A nanobody against a fungal class II aldolase/adducin domain

The surface covered by this nanobody is formed by two helical segments and their neighbouring loops, with exposed hydrophobic side chains set among charged and polar ones. It belongs to a class II aldolase/adducin N-terminal domain-containing protein from Agaricomycetes. All the structures and binding effects described here were computed, not measured.

Target sequence: MPSLPFTLTAGVRTSDKVYIAPSGVQKERIQPTHIFVLPYPQSLTPDNDRRFLRRPTATLKESACTPLFWNAFDLRSAGSCIHTHSQNAVLATLLWTGPVFKISHQMIKGVRIGGTGQALSYLDTLEVPIIENTPNEEDLKDSMAEAMIKYPAAAGVLVRCHGVYVWGNDWEKAKTQTECLDYLFEIAVKMKLAGLPVLQGENAVTA

Starting nanobody: QVQLQESGGGLVQAGGSLRLSCAASGNSEDLAWIGWYRQAPGKEREFVAAININGKTYYADSVKGRFTISRDNAKNTVYLQMNSLKPEDTAVYYCASISVNYWGQGTQVTVSS

The predicted pose of the binder on its target:
């Protein structure tokens, strides 16, 4: 059921390949013939031409999110990374003006430490770093990597007034984690707007 | 699975130097990114430096120019060279595999004034 009120863009990795959706094709209409296949590992830098095992056509381009998906593959050994422009994620980045979103909530148990590890405890505080947006998506690569390194327990990275990147061990786990984080962003936004404390005991020491 | 063992901590006077070592074992994917983090009493754990298998590095602003992270892939060992040490560098230093969020036991560094 596509019950989410927003669209997703994703990359999927196996041990030696990455599958990337095209840009400019409506997500719900992507066909297998539209998918880019790249060997993995490979270094994605502006100085090197990307290597492809499969390119659909010369008129399609791979998602601009590709270097950011590579961060999840390289830094977390993730099997999938999802990007979305969820309204809840965007609002969270506007209400939390600093470099990190934090919440204490019983439902954080649906989030894996680092996105791929064991589940968080209900006594933990969930932290999601917020990086600043750039005009070109590919320019987020280094700031996202730095945030993932600074916050090794983070399962996603928020982008100011833009959206969120979320990863997991495979496509289904990444999607479930995206839904869990979206729920948490939504409840956090609603609590903050209602004047309710988002952290247990105001920056609780039990975290 | 991943194993990480820190060594090299100790007591040093301000302005001095110390080198931490992190002996690592595990598959290459799990050891691709190794970082150092530190936690001072009463403070949250903070990032210090990280290095990947190809030698790319990141540093916290507070340590840039004073600390150098390096790795010897033949020995599976990551080093943190700490120069111009300050009392505020006093902390337990942890080595971690960023890829799998696995942490060593930590080594105490104490910088006396």

Numbering runs sequentially along each chain, without an antibody scheme. In the starting model, the binder's Trp33, Phe47, Ala50, Tyr58 and Ile98 gathered around target Ile149. Binder Tyr37 hydrogen-bonded to the backbone of that isoleucine, and Lys56 formed a salt bridge with target Asp142. A script chose the replacements, making each design from the running best.

With Tyr58Lys and Ser99Trp introduced, predicted affinity fell sharply. Tyr58, in CDR2, had rested against target Glu146 and Ile149, while Ser99, in CDR3, had shared a backbone hydrogen bond with target Leu75. The variant could not be placed reliably, so either the loss of a ring or the added bulk may have been responsible.

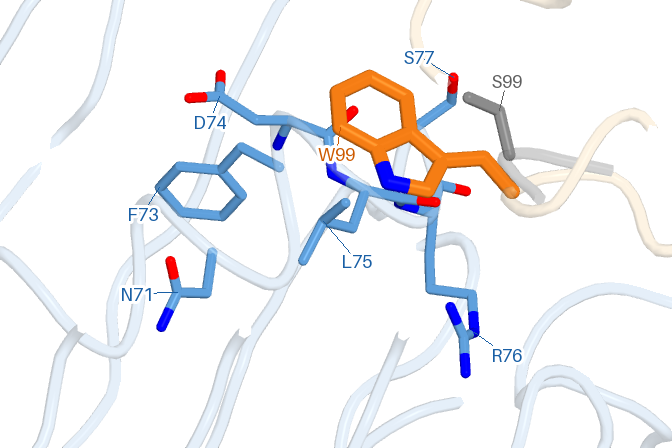
Ser99Trp, laid onto the earlier pose near Asp74, Leu75, Arg76 and Ser77, with the old side chain gray, the new one orange and target residues blue. Dashes in these pictures mark polar contacts in a single prediction; only those that persist from model to model count as bonds in the text.

Ala32Ile with Ile53Trp was predicted to enhance affinity greatly. Neither original residue had touched the target consistently. Now Ile32, in CDR1, met target Asp74, and Trp53, in CDR2, lay against Gln42 and Ser43, suggesting that larger side chains filled unused space. Binder Asn54 and Tyr58 also gained hydrogen bonds to target Ser43 and Asp142, respectively. Both replacements were carried forward.

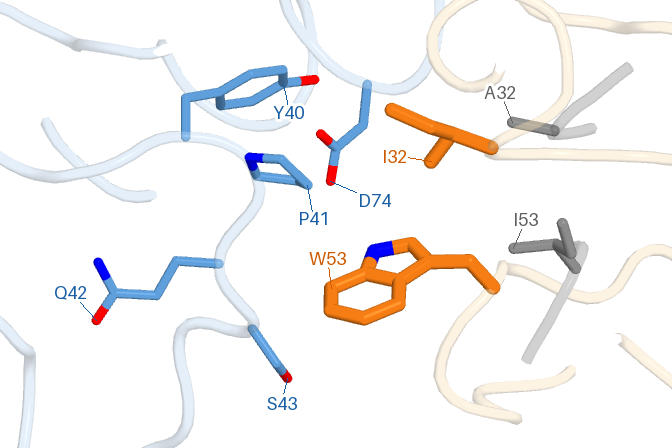
Ala32Ile and Ile53Trp beside target Tyr40, Gln42, Ser43 and Asp74.

Given Asn54Asp, the next design was expected to surpass the running best. This CDR2 position hydrogen-bonded to target Ser43 both before and after, so the gain may reflect a carboxylate accepting that bond more strongly than an amide. Asp54 was kept.

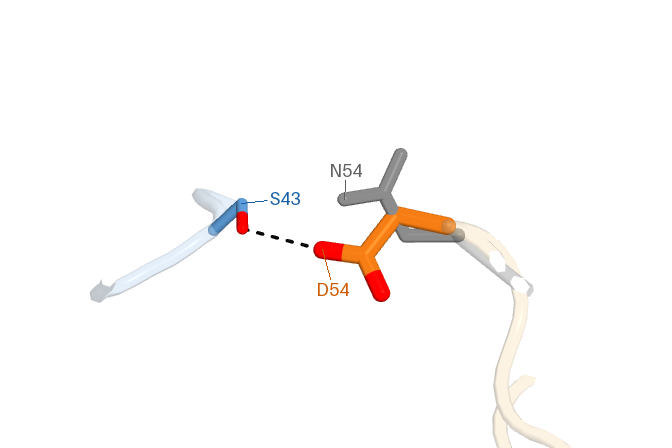
Asn54Asp beside target Ser43.

The Tyr58Phe and Ile98Arg variant lost a great deal of modelled binding strength. Without the hydroxyl, position 58 no longer bonded to target Asp142 and touched only Glu146 and Ile149. In CDR3, Arg98 gave up the isoleucine's contact with Ile149 and bonded to target Tyr40, Ser77 and the backbone of Phe73 and Asp74. The pose shifted, and the new polar contacts apparently did not repay what was lost.

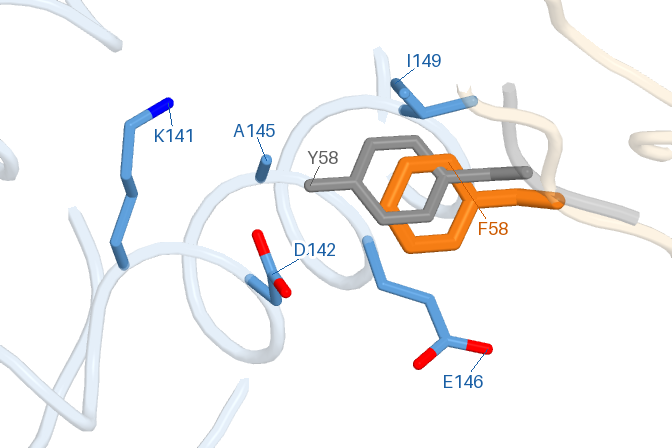
Tyr58Phe near target Asp142, Ala145, Glu146 and Ile149.

Asp54Lys with Tyr58Leu amounted to a large predicted impairment. Lys54 only grazed target Ser43, where the aspartate had made a hydrogen bond. Leu58 still reached Ala145, Glu146 and Ile149 on the target helix, but not Asp142. Each replacement removed a polar link, and their costs could not be separated.

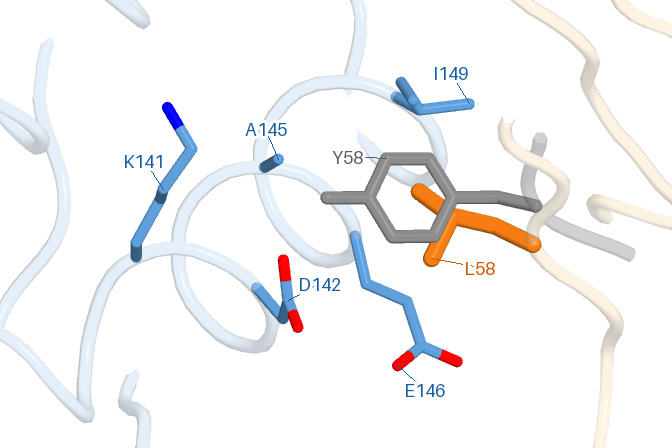
Tyr58Leu near target Asp142, Ala145, Glu146 and Ile149.

Once Trp53Phe and Tyr58Ile were introduced, computed affinity dropped steeply. Phe53 lost the tryptophan's hold on target Gln42 and Ser43, and Ile58 retained only Glu146 among the tyrosine's partners. Both side chains were probably too short to span the same surface.

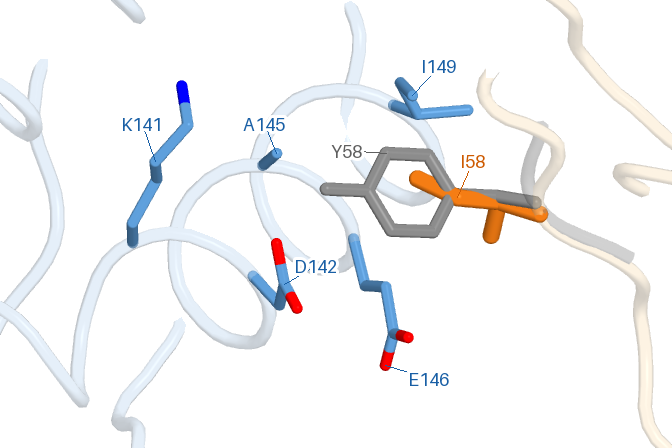
Tyr58Ile near target Asp142, Ala145, Glu146 and Ile149.

Trp33Arg with Ile98Pro was predicted to reduce affinity severely. Trp33, in CDR1, had bridged target Asp74, Leu75 and Ile149, and Ile98 had also leaned on Ile149. No dependable binding arrangement emerged. A charge at this hydrophobic patch, or a proline constraining CDR3, could plausibly have disrupted it.

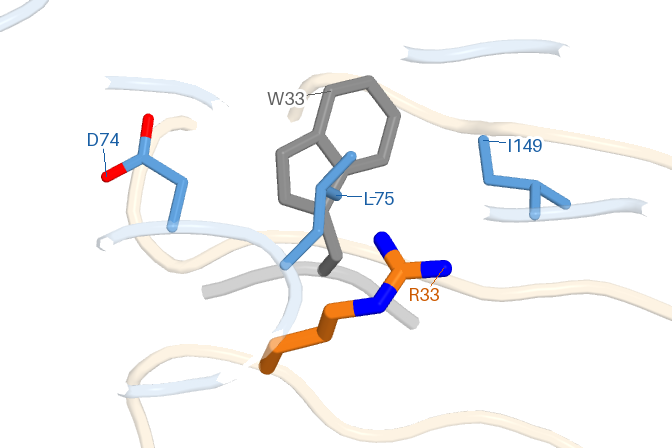
Trp33Arg near target Asp74, Leu75 and Ile149.

With Ser99Asp, the binder was expected to fall far short of the running best. The serine had by now been hydrogen-bonding to the backbone of target Asp74, and the variant's placement was uncertain. An aspartate side chain cannot ordinarily donate a hydrogen bond, and its charge may have been unwelcome so near Asp74.

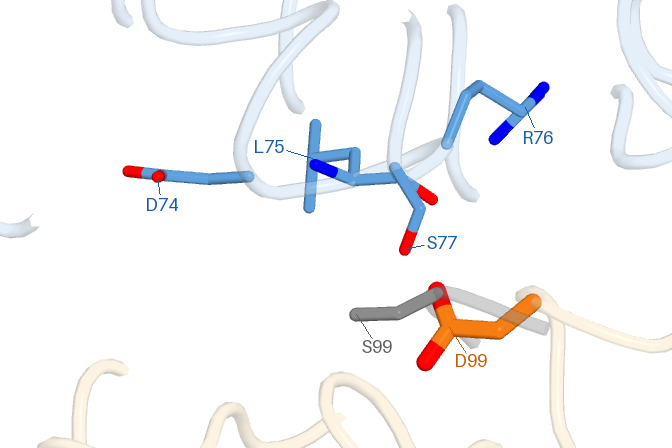
Ser99Asp near target Asp74, Leu75, Arg76 and Ser77.

The modelled interaction of the Ser99Asn and Val100Ile variant gained strength over the running best. Asn99 exchanged the serine's bond to the Asp74 backbone for one to target Ser77, and settled against Leu75 and Arg76. Position 100 merely brushed Ser77 with either side chain. The contacts pointed to the neutral amide, although the pair was tested together, and both were retained.

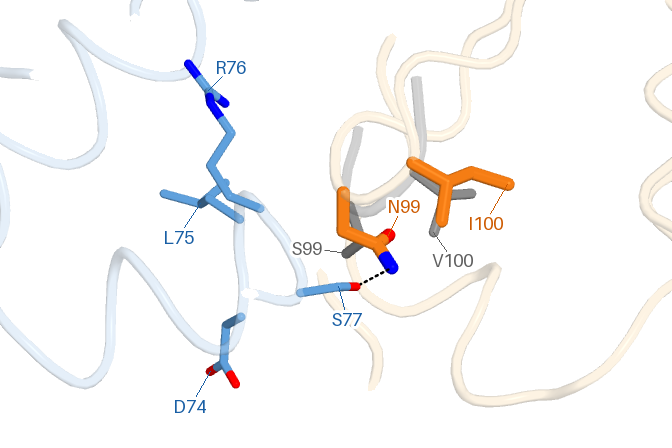
Ser99Asn and Val100Ile near target Asp74, Leu75, Arg76 and Ser77.

Trp53Phe on its own was a probable impairment of predicted binding. In the running best, Trp53 only skimmed target Pro41, Gln42 and Ser43, and Phe53 made no consistent contact. Amid other rearrangements, binder Ile32 lost its contact with target Asp74, so the larger ring may have helped to seat its neighbours.

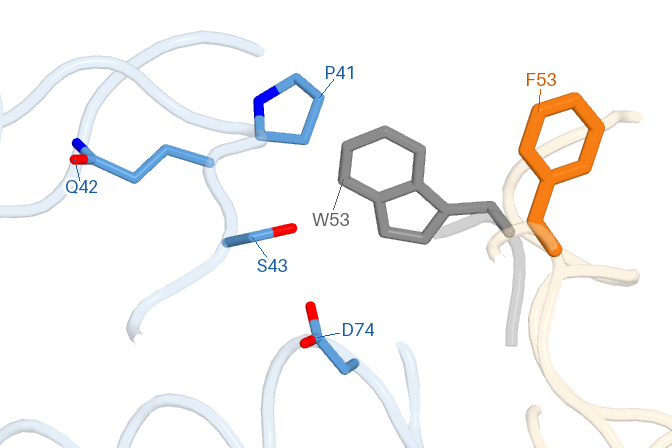
Trp53Phe near target Pro41, Gln42, Ser43 and Asp74.

With Glu29Leu and Ile32Ala introduced, predicted affinity fell a long way. Position 29, in CDR1, remained at the fringe of target Ser77, whereas Ala32 no longer reached Asp74. The hydrogen bonds from binder Asp54 to Ser43 and Tyr58 to Asp142 also disappeared. This suggested a supporting role for Ile32, though losing the glutamate may have contributed.

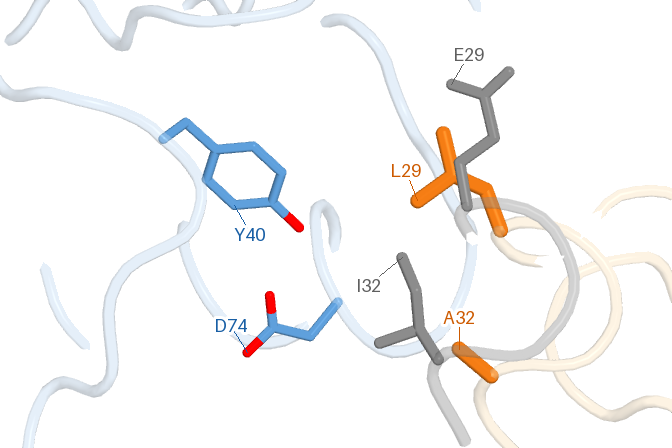
Ile32Ala and Glu29Leu, with target Tyr40 and Asp74.

Tyr58Trp with Asn99Gln came out as strongly affinity-reducing in the predictions. Trp58 covered the same helical residues as the tyrosine but did not hydrogen-bond to target Asp142. The longer Gln99 kept the bond to Ser77 and the contact with Leu75, but lost Arg76. Binder Ile32 and Trp33 also parted from target Asp74, and Asp54 lost its bond to Ser43.

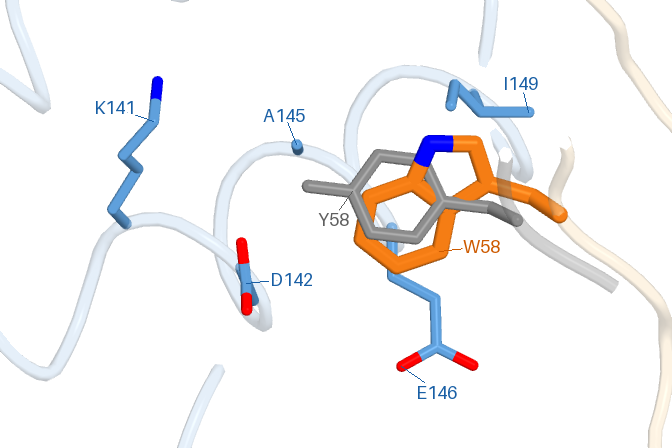
Tyr58Trp near target Asp142, Ala145, Glu146 and Ile149.

Given Asn99Ala, the design was expected to bind less well than the running best. Alanine still touched target Arg76 and made a backbone hydrogen bond with Leu75, but could not bond to Ser77. This supported the inference that the asparagine side chain contributed to binding.

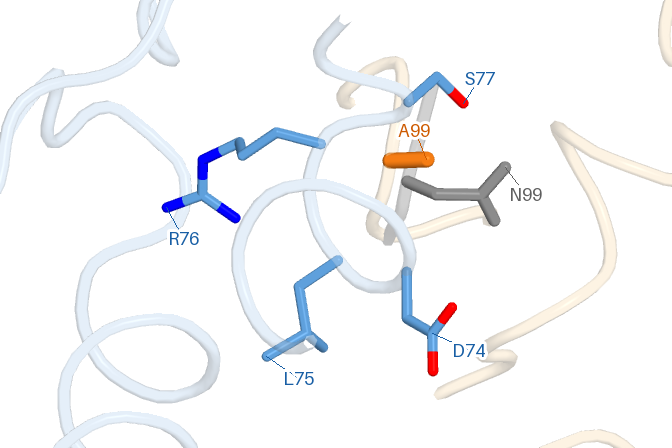
Asn99Ala near target Leu75, Arg76 and Ser77.

The variant carrying Tyr58Trp alone lost much of its computed binding strength. The indole lay against target Asp142, Ala145, Glu146 and Ile149, just as the tyrosine had, but the hydrogen bond to Asp142 was missing. Aromatic coverage therefore seemed insufficient without a well-placed hydroxyl, though the extra bulk may also have mattered.

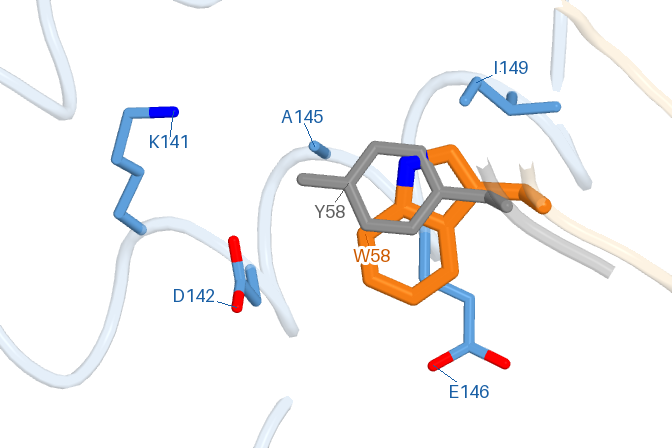
Tyr58Trp near target Asp142, Ala145, Glu146 and Ile149.

Tyr58Phe with Asn99Pro was predicted to impair binding badly. Phe58 preserved the contacts along the target helix, and Pro99 those with Leu75 and Arg76, yet the hydrogen bonds to Asp142 and Ser77 were both gone. Again, surface contact did not appear to substitute for polar pairing.

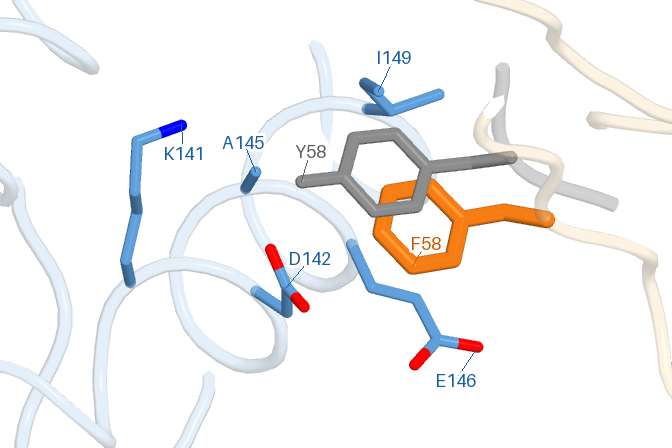
Tyr58Phe near target Asp142, Ala145, Glu146 and Ile149.

The best design overall carried Ala32Ile, Ile53Trp, Asn54Asp, Ser99Asn and Val100Ile. It had a confidently modelled interface and was predicted to bind far better than the starting nanobody.

Final nanobody: QVQLQESGGGLVQAGGSLRLSCAASGNSEDLIWIGWYRQAPGKEREFVAAINWDGKTYYADSVKGRFTISRDNAKNTVYLQMNSLKPEDTAVYYCASININYWGQGTQVTVSS

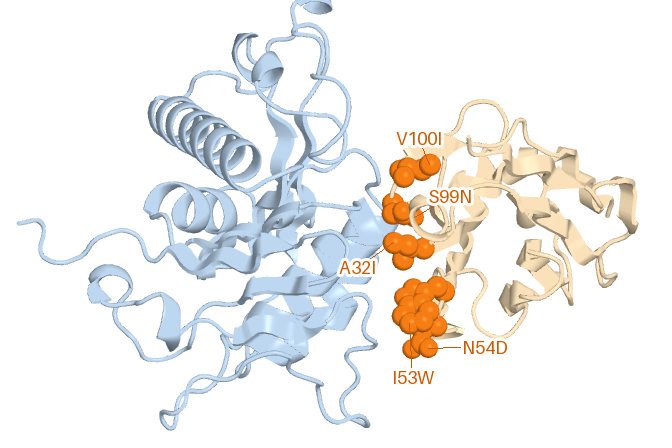
The final complex, with the target pale blue, the binder pale orange and the side chains that differ from the start as orange spheres.

For this target, the predictions favored a hydrophobic cluster around Ile149, supplied by binder Trp33, Phe47, Ala50, Tyr58 and Ile98, with precise polar contacts at its edges. Tyrosine suited position 58 because, it appeared, it could both cover the helix and bond to target Asp142. Every design that replaced it fared far worse, although only tryptophan was tested alone. The bonds from binder Tyr37 to the Ile149 backbone and Lys56 to Asp142 persisted but were never probed.

Elsewhere, the models preferred a bulky hydrophobic residue at binder position 32 against target Asp74, tryptophan at 53 beside Gln42 and Ser43, aspartate at 54 to accept a bond from Ser43, and the neutral amide of asparagine at 99 to reach Ser77. They argued against an acid at 99 and against shrinking 53 or 99. On the weaker evidence of paired replacements, they also disfavored alanine at 32, lysine at 54, arginine at 33 or 98, and proline at 98 or 99.